Side-chain changes in a minibinder against a bacterial endonuclease

Target, a bacterial endonuclease: MYLYIVQSQKDFSFYIGTTERLMERLKEHNKGLSTFTRTKRPWILVYCEWYRSKTDCLKRERQLKKHKMGWRKIKERIKNSIMRG

Starting minibinder, 92 residues: QIISFGGFFSVRFADRSPEEDRVFHLFLREMLRYAERLKKEGGLSEEEREKKLKARAKKIKKKYSDLLAGFSPEFLKTMRRVALEMAFIYLN

The site combines an exposed target strand, L45 to Y51, with a hydrophobic patch formed by Y2, L22, M23 and L26. The binder's second strand pairs with that strand, and its third helix covers the patch. Charged target residues, including K27, R52 and R77, line the rim.

All structures and binding changes here are computed by a prediction model, not measured. Each mutant is built on and compared with the reference, the best design so far. Mutations always name binder residues.

Mutant 1 is E85R/M86S. In the third helix, E85 hydrogen bonds to target Y2 and the backbone of L22 and M23, while M86 rests against Y2 and C48. The mutant scores far below the reference, and the model cannot place it reliably. Arginine cannot accept those hydrogen bonds and serine offers little hydrophobic surface, so either could be responsible.

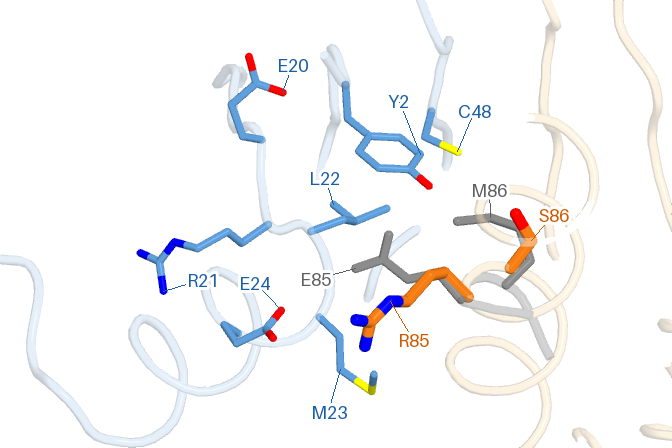
E85R/M86S near target Y2, L22, M23 and C48, with old side chains gray, new ones orange and target residues blue. Throughout, dashed lines are the polar contacts of just the one model drawn; a bond that most other predictions lack is treated as absent in the text.

Mutant 2 is I2E/A87F/N92Q. Binder I2 lies against target Y47 and R77, A87 has no consistent contact, and N92 meets target M23. It comes out ahead in the prediction and becomes the reference. E2 forms a salt bridge with target R77, F87 stays off the interface, and Q92 keeps the M23 contact. The charge pair is a plausible cause, though no mutation is tested alone.

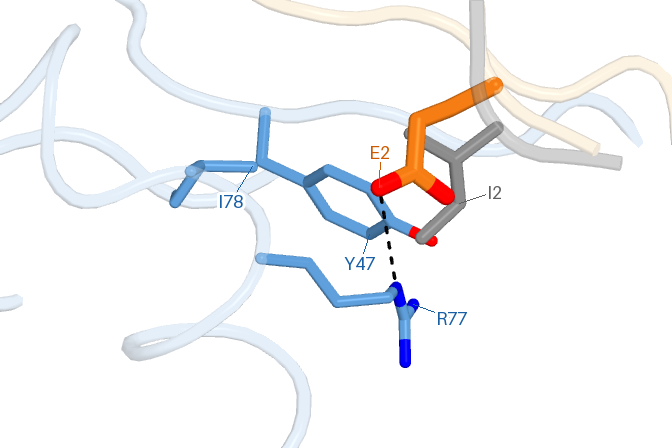
I2E beside target Y47, R77 and I78.

Mutant 3 is E74S. This third-helix glutamate paired with target R52 in the starting design but has no stable partner in the reference. Predicted affinity is essentially unchanged, so the reference stays. Serine makes no lasting contact either.

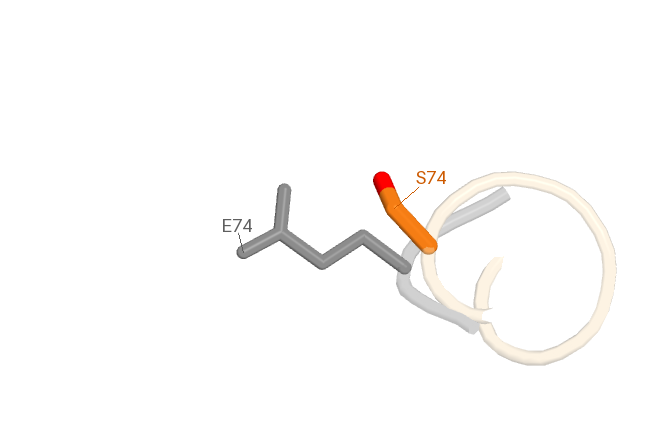
E74S, with no target residue close enough to draw.

Mutant 4 is V82F/F88W. In the third helix, V82 sits against target Y2 and W50, and F88 against M23. The pair is computed to be strongly unfavorable and yields no trustworthy complex. Both side chains grow, so crowding at one or both positions is a reasonable guess.

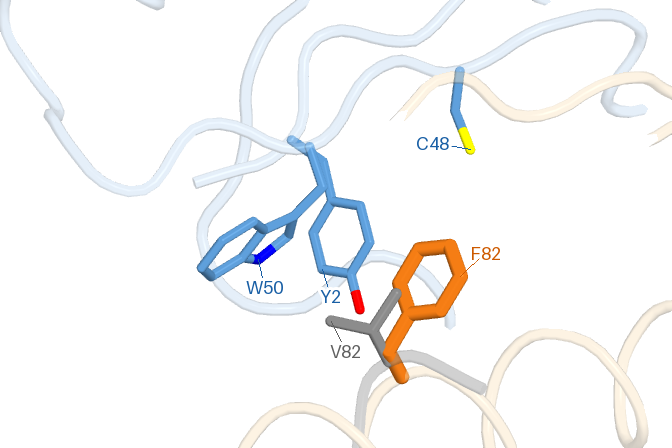
V82F among target Y2, C48 and W50.

Mutant 5 is V11M/E74S. V11, on the pairing strand, touches target C48, while E74 has no regular partner. Predicted affinity is higher, and both mutations are carried forward. Since E74S alone was neutral, V11M probably supplies the gain. M11 still contacts only C48, so any benefit may lie in how its flexible side chain fits there.

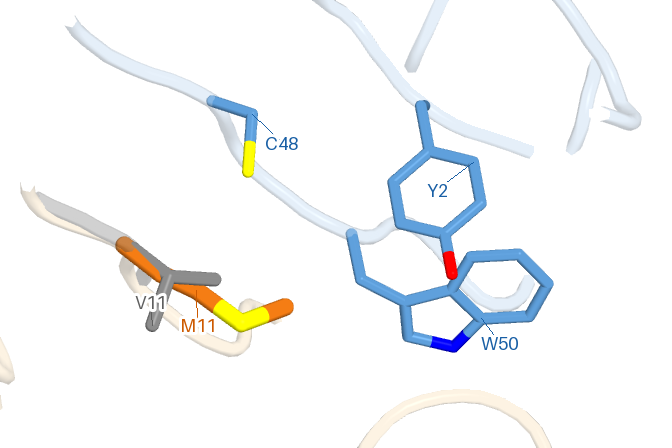
V11M near target Y2, C48 and W50.

Mutant 6 is S10F/M11L. The backbone of S10 hydrogen bonds to target V46 and C48, and M11 touches C48. The mutant scores level with the reference and is set aside. F10 keeps the strand pairing and reaches target I78 and S81, while L11 adds E49. Extra contacts need not improve a prediction.

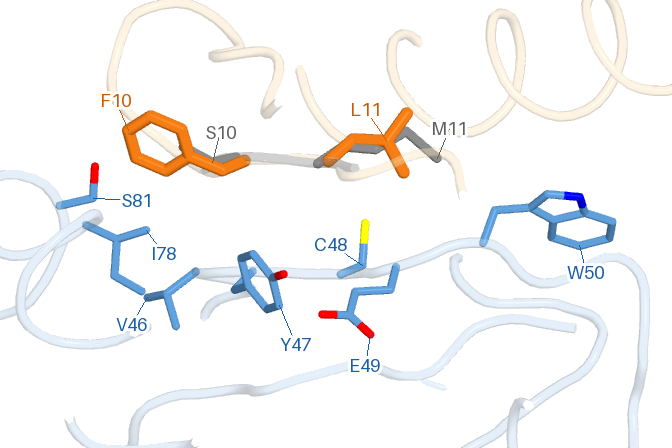
S10F/M11L along target V46 to W50, with I78 and S81.

Mutant 7 is M86F, changing the helix residue that lies against target Y2 and C48. It comes out far behind in the prediction, with no dependable placement on the target. This single mutation shows that hydrophobicity is not enough here: a rigid ring probably cannot fit where methionine bends into place.

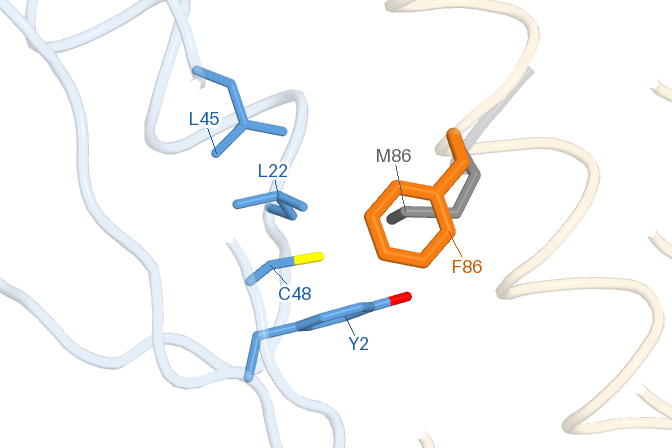
M86F among target Y2, L22, L45 and C48.

Mutant 8 is E85A/M86P. E85 hydrogen bonds to target Y2, L22 and M23, and M86 contacts Y2 and C48. Predicted affinity is much lower, and the binding arrangement becomes uncertain. Alanine removes the hydrogen-bonding group and proline tends to disrupt helices, but their effects cannot be separated.

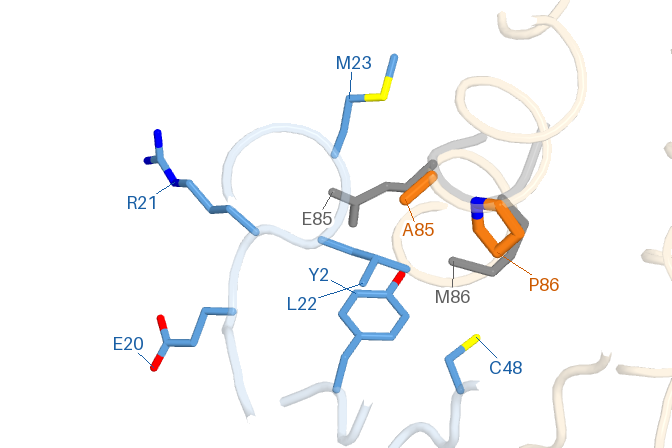
E85A/M86P facing target Y2, L22, M23 and C48.

Mutant 9 is R81K. In the reference, this third-helix arginine leans on target W50. The change is computed to be neutral and is not kept. Lysine preserves the charge but loses the contact, which suggests that the contact contributes little.

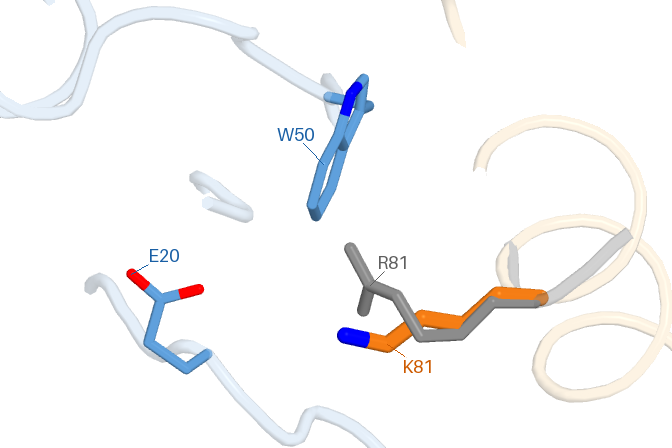
R81K near target E20 and W50.

Mutant 10 is E50R/Q92Y. E50, in the second helix, grazes target M23, and the terminal Q92 brushes M23 and K27. The prediction hardly moves, and the reference stands. Y92 settles against both residues, but R50 brings positive charge near target K27, and binder F88 loses its M23 contact. These effects may cancel or may all be small.

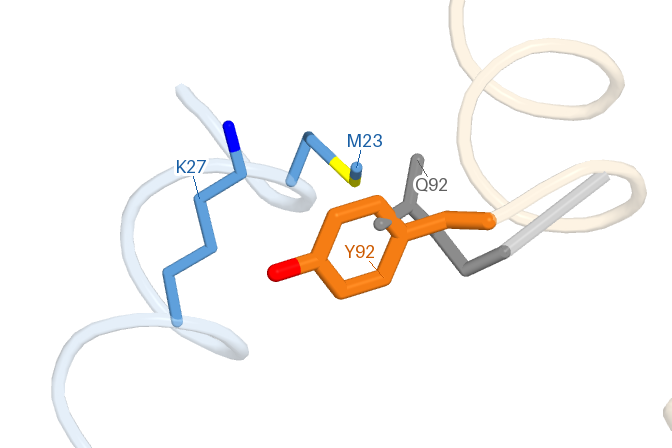
Q92Y beside target M23 and K27.

Mutant 11 is F8L/E46R. F8, on the pairing strand, only skims target L45, V46 and S81, while E46 in the second helix forms a salt bridge with target K27. It scores about the same as the reference and is dropped. L8 remains marginal and R46 has no steady partner, so this salt bridge appears dispensable.

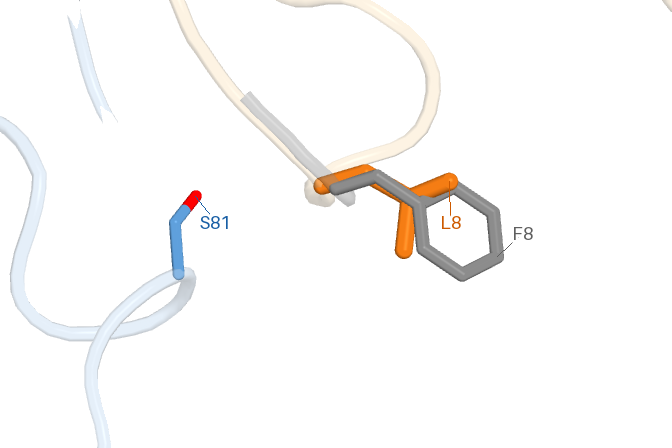
F8L near target S81.

Mutant 12 is M11I/A14M. M11 touches target C48, while A14, just past the strand, meets Y51 and shares a backbone hydrogen bond with W50. Predicted affinity is similar, so neither mutation is kept. I11 retains C48, and M14 keeps the hydrogen bond while spreading over target E49, W50 and Y51. The contacts do not explain why this brings no gain.

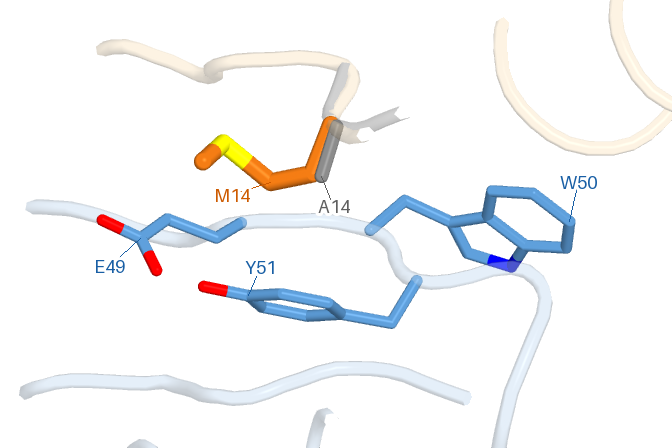
A14M against target E49, W50 and Y51.

Mutant 13 is R12I/R16Q/E85L. R12 pairs through its backbone with target C48 and W50 and forms a salt bridge with E49. R16 lies near target R52, and E85 hydrogen bonds to Y2, L22 and M23. The combination is computed to be highly unfavorable, and the model finds no convincing way to dock it. Losing the polar groups of R12 or E85 could account for this, although none of the mutations is isolated.

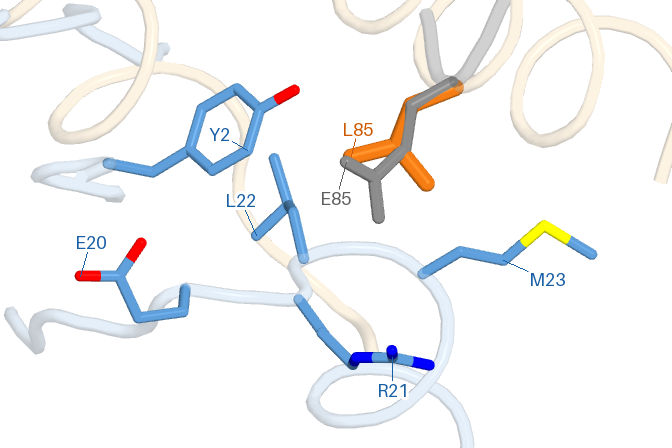
E85L, laid onto the earlier design's pose, near target Y2, L22 and M23.

Mutant 14 is E2T/S10G. Binder E2 contacts target Y47 and pairs with R77, and S10 makes backbone hydrogen bonds to V46 and C48. It scores far below the reference. The salt bridge disappears, T2 bonds through its backbone to target L45, G10 loses the strand pairing, and binder F9 leaves L45 and V46. Glycine's flexibility may loosen the strand, with the lost charge possibly adding to the cost.

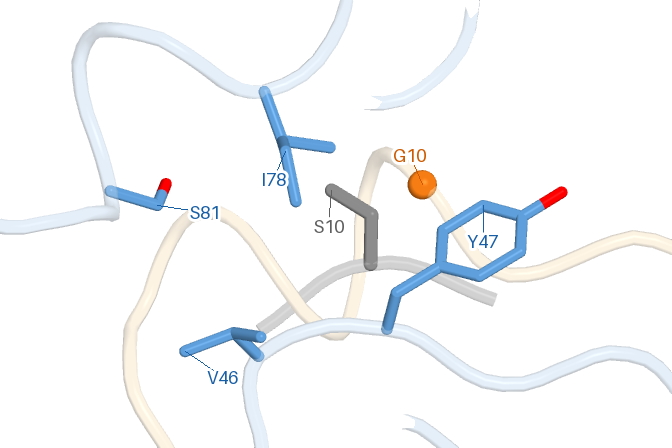
S10G near target V46, Y47, I78 and S81.

Mutant 15 is F8L alone, at the strand position that lightly touches target L45, V46 and S81. It comes out even in the prediction, leaving the reference in place. Leucine makes the same faint contacts, so the ring seems to add little.

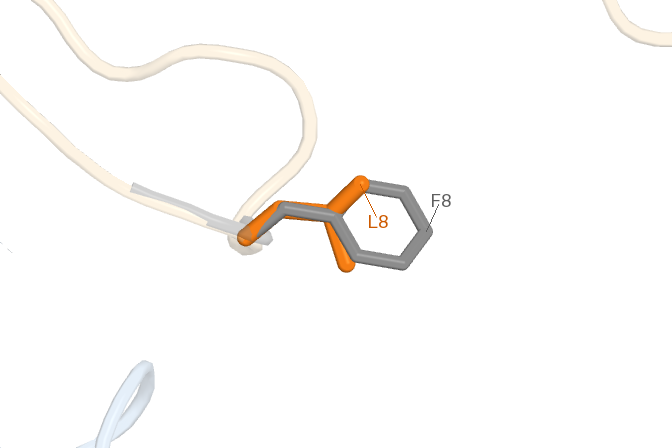
F8L, with no target residue close enough to draw.

Mutant 16 is R16A. R16, in the loop after the pairing strand, sits near target R52, another positive residue. The mutation is computed to be favorable and is kept. A16 makes only slight contact with R52, but binder F13 now reaches that residue, and binder D15 meets Y51 and hydrogen bonds to the R52 backbone. Removing the repulsion probably lets the loop settle closer.

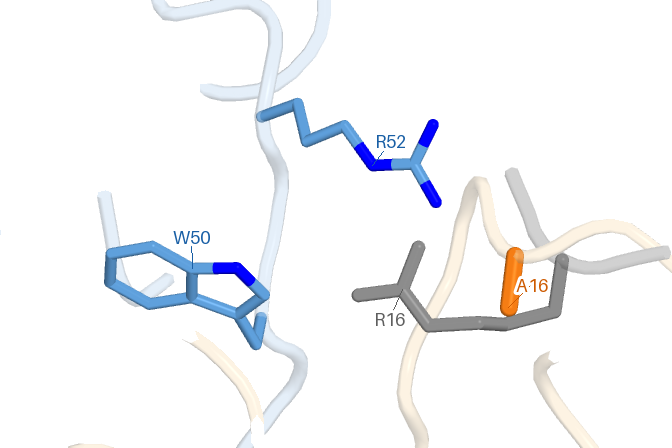
R16A near target W50 and R52.

This is the best design overall. It carries I2E/V11M/R16A/E74S/A87F/N92Q, has a confidently modelled interface, and scores far above the start.

Final sequence: QEISFGGFFSMRFADASPEEDRVFHLFLREMLRYAERLKKEGGLSEEEREKKLKARAKKIKKKYSDLLAGFSPSFLKTMRRVALEMFFIYLQ

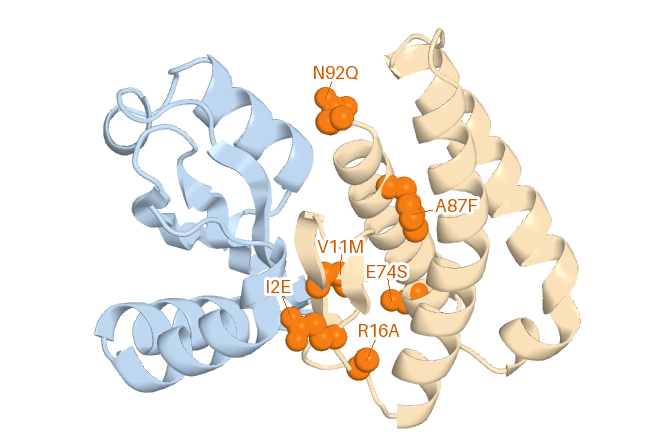
The final complex, with the target pale blue, the binder pale orange and side chains that differ from the start as orange spheres.

For this target, the predictions favor a binder strand, positions 9 to 14, paired by backbone hydrogen bonds with target V46, C48 and W50. Methionine suits binder position 11, and R12 supplies a partner for target E49. Position 10 appears to accept a large side chain, but glycine there looks risky.

On the binder's third helix, they favor keeping compact V82, flexible M86, and hydrophobic F88 and I89 over the target's nonpolar surface, with E85 accepting hydrogen bonds from target Y2 and the L22 and M23 backbone. Phenylalanine at 86 is best avoided. Every mutant altering 82, 85 or 88 also fares badly, though always with other mutations present.

At the rim, they favor an acidic residue at binder position 2 facing target R77, and a small, uncharged one in place of arginine at 16, beside target R52. Binder positions 8, 46, 74 and 81 appear to matter little.